Side-chain replacements in a minibinder against dihydroorotate dehydrogenase (quinone)

The target was dihydroorotate dehydrogenase (quinone).

Target sequence: MEKVKDFYTGYEGEPEIIFYFENFDGQKVQLKAWIGYFDSIMAAIQPTKNGWSGLSYYYHTDTGWFEETPWRIPDLGDALNNLQSVNKTELDQETLTVYQSIFELLHQVQLIDGEVWVEYY

Starting minibinder sequence: NPRERYRAKFLYRSLVILGNALEEVGDPEKARIVRADAEAVAEAYDAGDFERIAELRQRYIRPQ

This is the structural model for those sequences.
Amino acid sequence: MEKVKDFYTGYEGEPEIIFYFENFDGQKVQLKAWIGYFDSIMAAIQPTKNGWSGLSYYYHTDTGWFEETPWRIPDLGDALNNLQSVNKTELDQETLTVYQSIFELLHQVQLIDGEVWVEYY
Amino acid sequence: NPRERYRAKFLYRSLVILGNALEEVGDPEKARIVRADAEAVAEAYDAGDFERIAELRQRYIRPQ
């Protein structure tokens, strides 16, 4: 079974964001992160003159996982395109590791045409 | 409620970021409008007027 990627331990009491999918065997594969890492990732994505797209749209409009959790990412391609626009030079090493792990999770699930869910606590 | 306060602070920050980006791409008129909305969020937060904050947020949610 795949293991949980844990970037939250040590931040108990602060908000947590979780990305997960179910693999073929029905096992939940999770990435757990302190919200501060995700805040930094989102802050490293510039909006266009029409605002944000992908995950950063939901983040900045207080929709998506903020309205209902768990929340299914409706378009993994759009989410991955948005994440690719991150300015990596704005991320410290810990945050860059979290960013890469989130990107890899979404990308591997996109390759199998699966679904990724977001939880926010 | 704590979650409403947390989310309101992020709306303020989001609008400041958007205003800065609009100025950089050469749309200062839109930047001014967005920055005024950011200040309105801060004022509503200080007044505890979360209905007003929701109205301001709605301006940035895309219609279907």
């Amino acid at each position: 079974m795949e293991k949980v990627k844990d970037f939250y331990t040590g931040y108990e009491g602060e908000p947590e964001i979780i990305f997960y999918f179910e693999n073929f065997d029905g096992q939940k594969v999770q990435l757990k992160a302190w919200i501060g890492y995700f805040d930094s990732i989102m802050a490293a994505i510039q909006p266009t003159k029409n605002g944000w797209s992908g995950l950063s749209y939901y983040y900045h409009t207080d929709t998506g996982w903020f309205e209902e959790t768990p929340w299914r990412i409706p378009d993994l391609g759009d989410a991955l395109n948005n994440l690719q626009s991150v300015n990596k030079t704005e991320l410290d090493q810990e945050t860059l590791t979290v960013y890469q792990s989130i990107f890899e999770l979404l990308h591997q699930v996109q390759l199998i045409d699966g679904e990724v869910w977001v939880e926010y606590y | 409620n704590p979650r409403e306060r947390y989310r309101a602070k992020f709306l303020y920050r989001s609008l400041v970021i958007l205003g800065n980006a609009l100025e950089e791409v050469g749309d200062p008129e839109k930047a001014r409008i967005v920055r005024a909305d950011a200040e309105a969020v801060a004022e509503a937060y200080d007044a505890g007027d979360f209905e007003r904050i929701a109205e301001l947020r709605q301006r940035y949610i895309r219609p279907q």

Every structure and binding outcome described here was computed, and none was measured.

The mutant replacing binder tyrosine 6 with leucine and serine 14 with arginine was predicted to bind far more loosely than the starting design, which remained the running best. Both positions lay in the first helix, where Tyr6 had grazed target Ile35 and Asp39, and Ser14 had rested against target His60 and hydrogen-bonded to it. The mutant could not be placed reliably on the target. Arginine may have been too bulky for the serine's site, but the replacements were not tested separately.

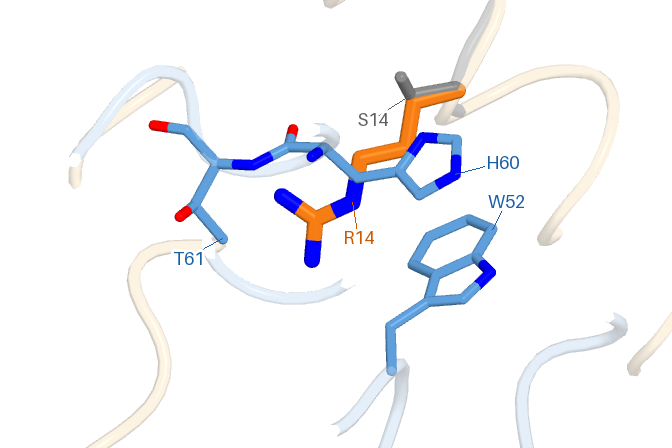
Serine 14 to arginine, overlaid on the earlier pose, with the old side chain in gray, the new one in orange and target Trp52, His60 and Thr61 in blue. In every panel, a dashed line is a polar contact in that particular model; some don't hold up in repeat predictions, and the text doesn't count them.

With phenylalanine 10 to asparagine, predicted binding stayed about where it was. In the binder's first helix, Phe10 had lain against target Asp39 and Tyr59, whereas the smaller, polar Asn10 only brushed Tyr59. The aromatic ring therefore seemed to contribute little. The replacement was not kept.

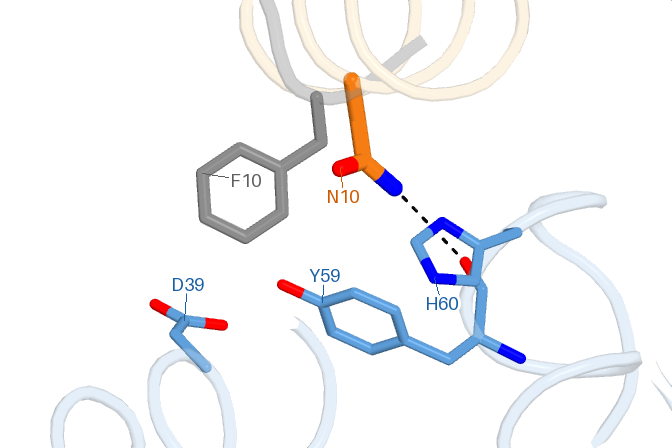
Phenylalanine 10 to asparagine, beside target Asp39, Tyr59 and His60.

The next change paired arginine 7 to lysine with phenylalanine 10 to tyrosine, and its modelled effect was a looser hold on the target. In the first helix, binder Arg7 had formed a salt bridge with target Asp62 and leaned on target Phe66, while Phe10 met target Asp39 and Tyr59. No dependable binding arrangement emerged, and the pair was dropped. Lysine retains the charge but lacks arginine's flat guanidinium group, and tyrosine adds a hydroxyl that needs room and a partner. Either could have been responsible.

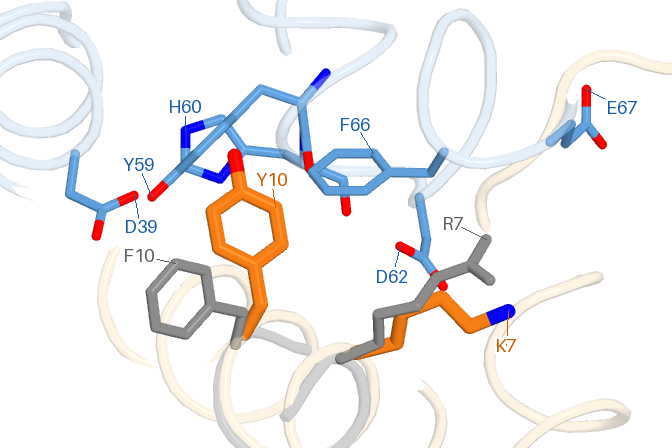
Arginine 7 to lysine and phenylalanine 10 to tyrosine, overlaid on the earlier pose near target Asp39, Tyr59, Asp62 and Phe66.

When arginine 62 to tryptophan was examined, predicted binding was greatly diminished. From the binder's C-terminal loop, Arg62 had hydrogen-bonded to the backbone of target Trp52 and lain against target Tyr57, which also bonded to its main chain. The mutant's position on the target was uncertain. A rigid indole probably could not reproduce the reach and hydrogen bonding of arginine, and the starting design stood.

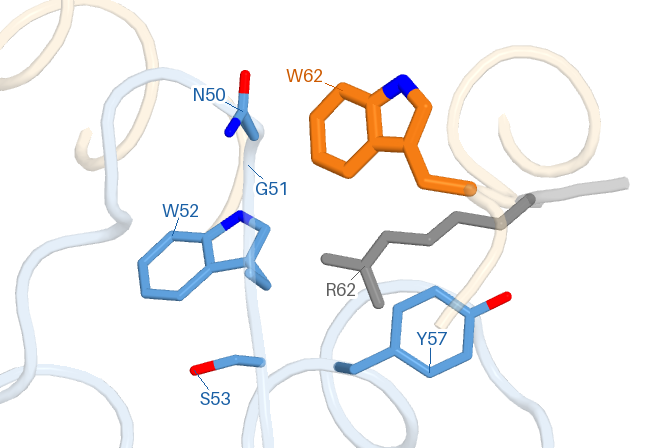
Arginine 62 to tryptophan, with target Trp52, Ser53 and Tyr57.

Leucine 18 to tyrosine, together with valine 25 to methionine, was classed by the prediction as strongly affinity-enhancing. In the binder's first helix, Leu18 had contacted only target Pro47. Tyr18 kept that contact, spread across target Lys49, Gly51 and Trp52, and hydrogen-bonded to the backbone of Lys49 and Gly51. Further along, Met25 settled against target Thr48 and Lys49, where Val25 had scarcely reached Lys49. Binder Lys30 also gained a hydrogen bond to the Lys49 backbone, while binder Arg7 lost touch with target Phe66. The longer side chains appeared to cover this target loop better, although their separate shares were unknown. Both were carried forward in the new running best.

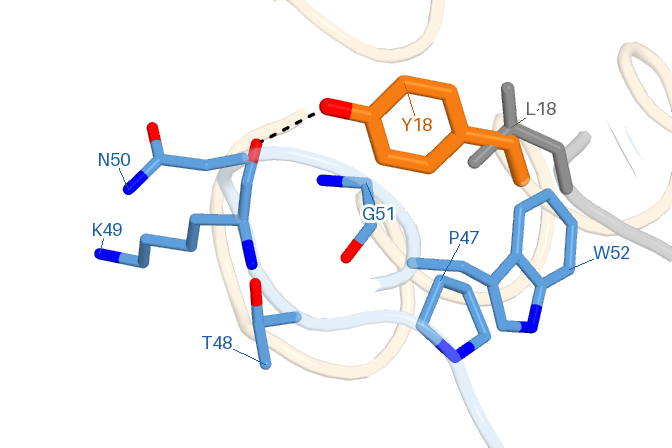
Leucine 18 to tyrosine, beside the target loop from Pro47 to Trp52.

Tyrosine 18 to aspartate was flagged for a large predicted loss of affinity and was discarded. Binder Tyr18 had spanned target Pro47, Lys49, Gly51 and Trp52, whereas the mutant yielded no trustworthy complex. A short, charged aspartate presumably could neither cover that surface nor donate a hydrogen bond to the loop's backbone.

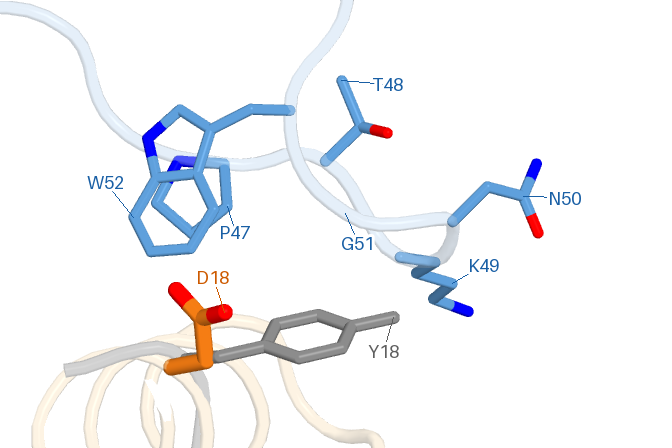
Tyrosine 18 to aspartate, overlaid on the earlier pose near target Pro47, Lys49, Gly51 and Trp52.

The mutant combining isoleucine 17 to tyrosine with tyrosine 18 to arginine was expected to bind much more loosely than the running best. Binder Ile17 had sat against target Trp52, next to the loop contacts of Tyr18, and the altered helix could not be positioned with confidence. Crowding at position 17, loss of the ring at position 18, or both might have explained this. Neither replacement was retained.

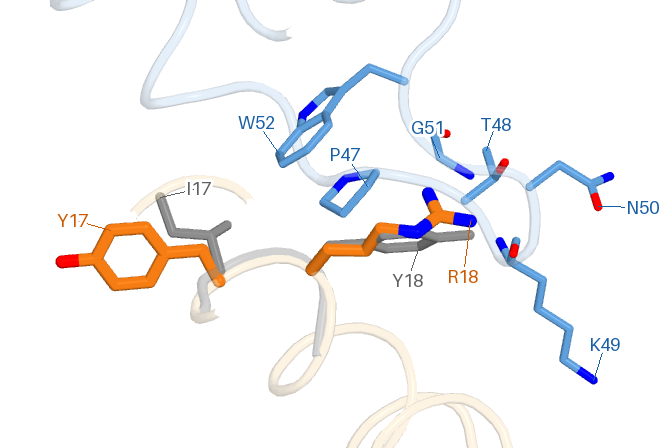
Isoleucine 17 to tyrosine and tyrosine 18 to arginine, overlaid on the earlier pose near target Pro47, Lys49 and Trp52.

With glutamine 58 to arginine, computed binding stayed essentially level, and the running best was unchanged. Neither side chain made lasting contact with the target from this position in the binder's third helix, so the added charge apparently found no partner.

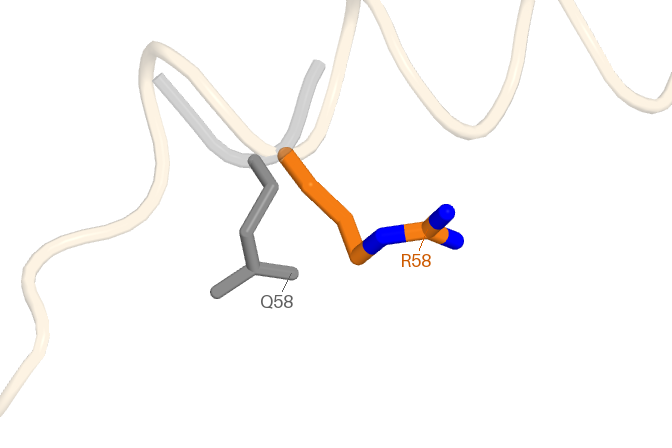
Glutamine 58 to arginine, with no target residue near enough to be drawn.

Changing arginine 57 to glutamate and tyrosine 60 to phenylalanine left the binder's modelled hold far looser. Both lay in the third helix, where Arg57 had lightly touched target Thr61 and Asp62, and Tyr60 had skimmed target Tyr57 and Thr61. The mutant had no reliable placement and was set aside. Repulsion between the new glutamate and target Asp62 was a plausible cause, although loss of the tyrosine hydroxyl could also have mattered.

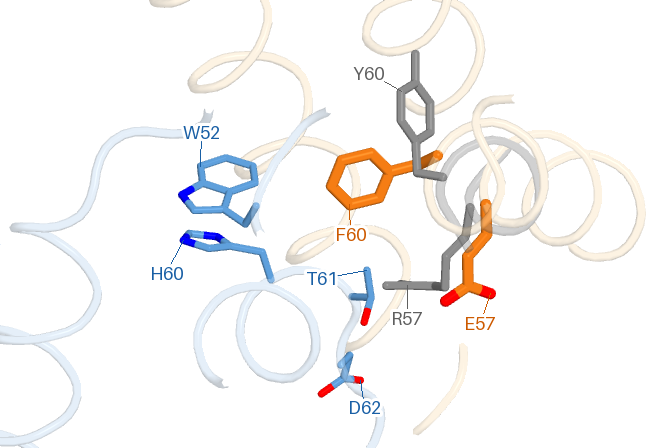
Arginine 57 to glutamate and tyrosine 60 to phenylalanine, with target Trp52, His60, Thr61 and Asp62.

Phenylalanine 10 to isoleucine was examined next, and it enhanced predicted binding. In the running best, binder Phe10 no longer held any steady contact with the target, whereas Ile10 nestled against target Tyr59. A compact, branched hydrophobic group may have fitted beside that ring better than phenylalanine did. Asparagine, tried in the starting design, was also compact but offered little nonpolar surface. Ile10 became part of the running best.

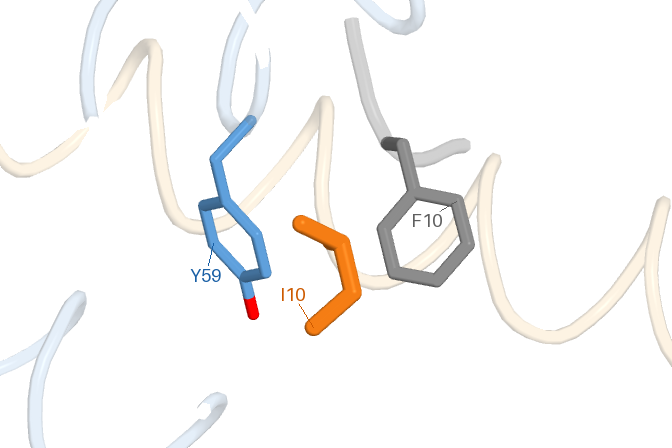
Phenylalanine 10 to isoleucine, beside target Tyr59.

Leucine 22 to valine was predicted to be affinity-reducing and was not adopted. From the binder's first helix, Leu22 had rested on target Lys49, but Val22 made no persistent contact. Valine was probably too short to pack well against the nonpolar portion of the lysine, and it is also generally less favorable in a helix.

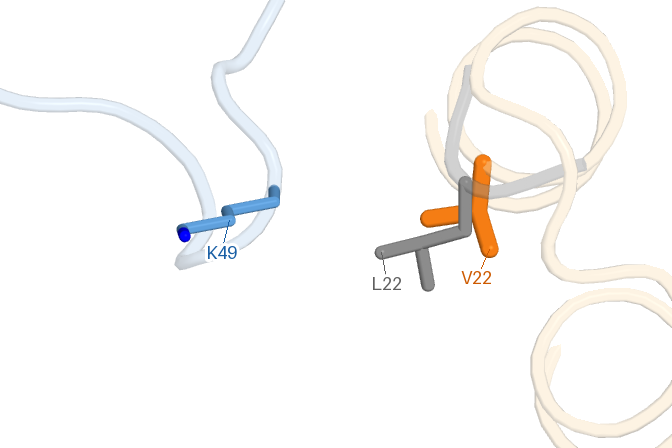
Leucine 22 to valine, beside target Lys49.

Leucine 22 to valine, combined with arginine 62 to isoleucine, was flagged for a large loss of computed affinity. Binder Val22 only just reached target Lys49. Binder Ile62 preserved the main-chain hydrogen bond to target Tyr57 but lost both the packing against that residue and the bond to the backbone of target Trp52. Because Val22 alone had cost less, the replacement at position 62 seemed to add a penalty of its own. Neither was kept.

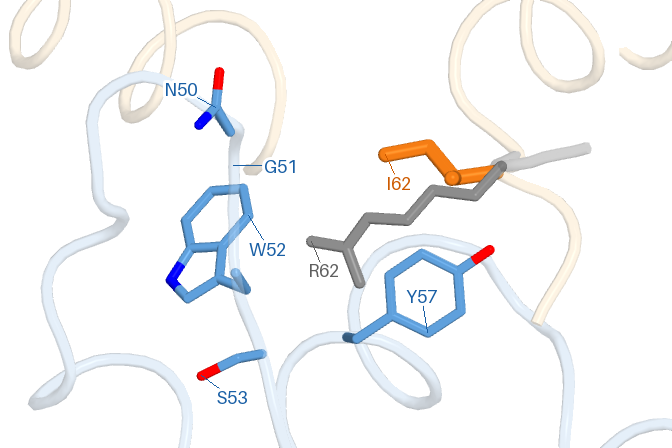
Arginine 62 to isoleucine, with target Trp52, Ser53 and Tyr57.

The arginine 62 to histidine mutant was predicted to be a looser binder than the running best, which stayed in place. Binder His62 still lay against target Tyr57 and bonded to it through the main chain, but the hydrogen bond to the backbone of target Trp52 was gone. This suggested that contact with Tyr57 was only part of the contribution of Arg62, and that histidine was too short to supply the rest.

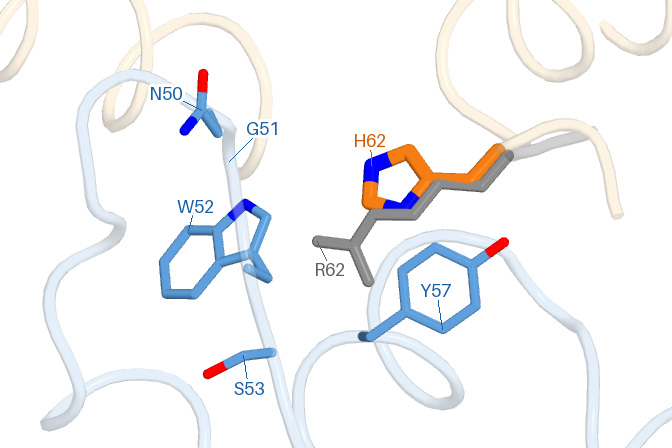
Arginine 62 to histidine, near target Gly51, Trp52 and Tyr57.

With tyrosine 18 to arginine alone, predicted binding fell steeply, and the replacement was rejected. Binder Tyr18 had supplied both packing and backbone hydrogen bonds along the target loop from Pro47 to Trp52, and no convincing complex formed with Arg18. Length and hydrogen-bond donors apparently could not substitute for the phenol ring, even with binder Ile17 left intact.

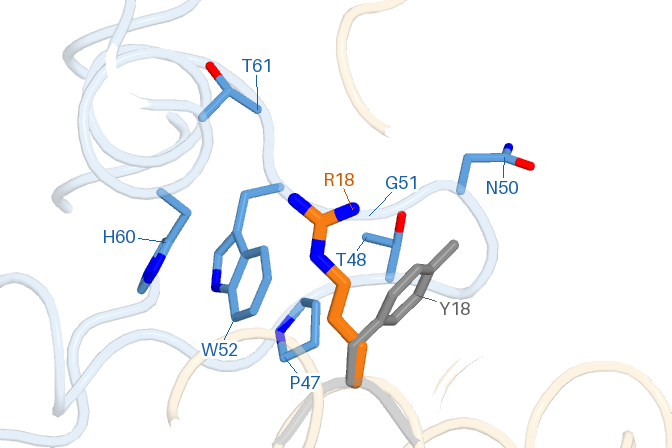
Tyrosine 18 to arginine, overlaid on the earlier pose near target Pro47, Gly51, Trp52 and His60.

The change of arginine 57 to histidine greatly loosened the binder's computed hold. In the running best, binder Arg57 now pressed against target Thr61 and Asp62 and formed a salt bridge with the latter. His57 exchanged these contacts for a hydrogen bond to the Thr61 backbone. Elsewhere, binder Tyr18 gained contact with target Asn50, but binder Tyr6 lost its hydrogen bond to target Asp39, and binder Ile61 parted from target Thr63. A shorter, mostly neutral histidine was probably a poor partner for the aspartate, and Arg57 was retained.

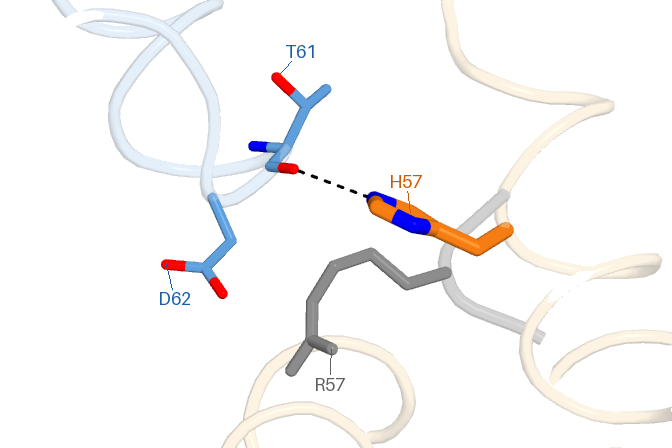
Arginine 57 to histidine, beside target Thr61 and Asp62.

On examination, tyrosine 18 to alanine sharply diminished predicted binding and was not carried forward. It removed the binder's ring and hydroxyl from the target loop around Lys49 and Gly51, and the complex could no longer be modelled reliably. Since alanine adds neither charge nor bulk, the result pointed to loss of the tyrosine's own interactions, an explanation that also fitted the aspartate and arginine mutants.

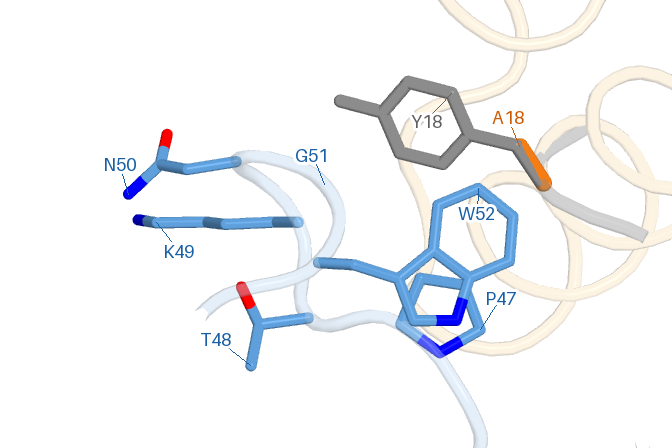
Tyrosine 18 to alanine, overlaid on the earlier pose near target Pro47, Lys49, Gly51 and Trp52.

Glutamine 64 to arginine was classed as affinity-enhancing in the prediction and entered the running best. At the binder's C terminus, neither Gln64 nor Arg64 touched the target consistently, so the contacts did not explain the gain.

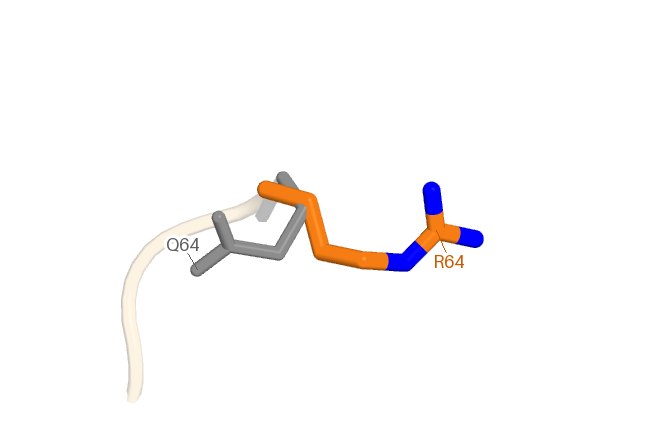
Glutamine 64 to arginine, with no target residue close enough to appear.

Arginine 62 to glutamine was flagged for a predicted loss of affinity and was left out. Like histidine, binder Gln62 maintained the packing and main-chain hydrogen bond with target Tyr57 but no longer bonded to the backbone of target Trp52. Glutamine can donate hydrogen bonds, so its shorter reach or lack of charge was the likelier limitation.

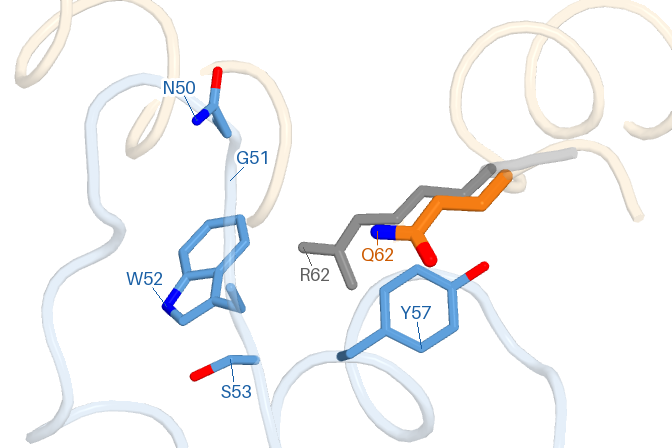
Arginine 62 to glutamine, with target Trp52, Ser53 and Tyr57.

The best design overall carried phenylalanine 10 to isoleucine, leucine 18 to tyrosine, valine 25 to methionine and glutamine 64 to arginine. It was predicted to bind far better than the starting design, and its interface was modelled with confidence.

Best design sequence: NPRERYRAKILYRSLVIYGNALEEMGDPEKARIVRADAEAVAEAYDAGDFERIAELRQRYIRPR

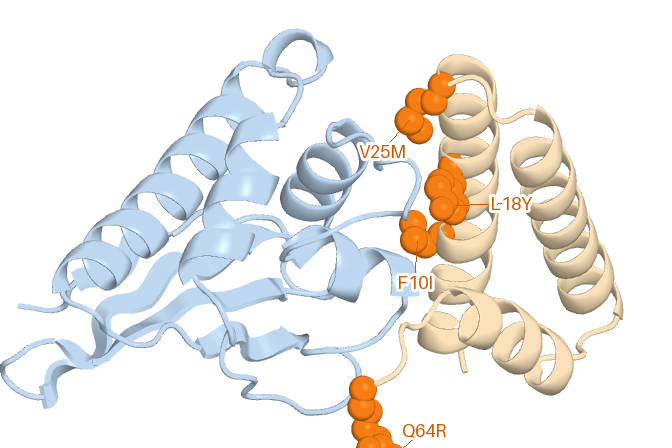
The whole final complex, with the target in pale blue, the binder in pale orange and the side chains that differ from the start as orange spheres.

Taken together, the predictions favored a binder that covered the target loop from Pro47 to Trp52 and hydrogen-bonded to its backbone. Tyrosine at binder position 18 did both, flanked by leucine at 22 and methionine at 25 against target Lys49, although the methionine was never tested alone. They also favored arginine at binder position 57, paired with target Asp62, and at 62, where it reached the backbone of target Trp52 while lying on target Tyr57. A compact hydrophobic residue suited position 10 beside target Tyr59, and arginine was preferred at 64 for no evident structural reason.

The predictions disfavored small or charged residues at binder position 18, shortening at 22, loss of the positive charge at 57 and every alternative tried at 62. Binder Arg7, Ser14 and Ile17, facing target Asp62, His60 and Trp52 respectively, were altered only in double mutants that fared worse, so the case for preserving them was suggestive but less direct.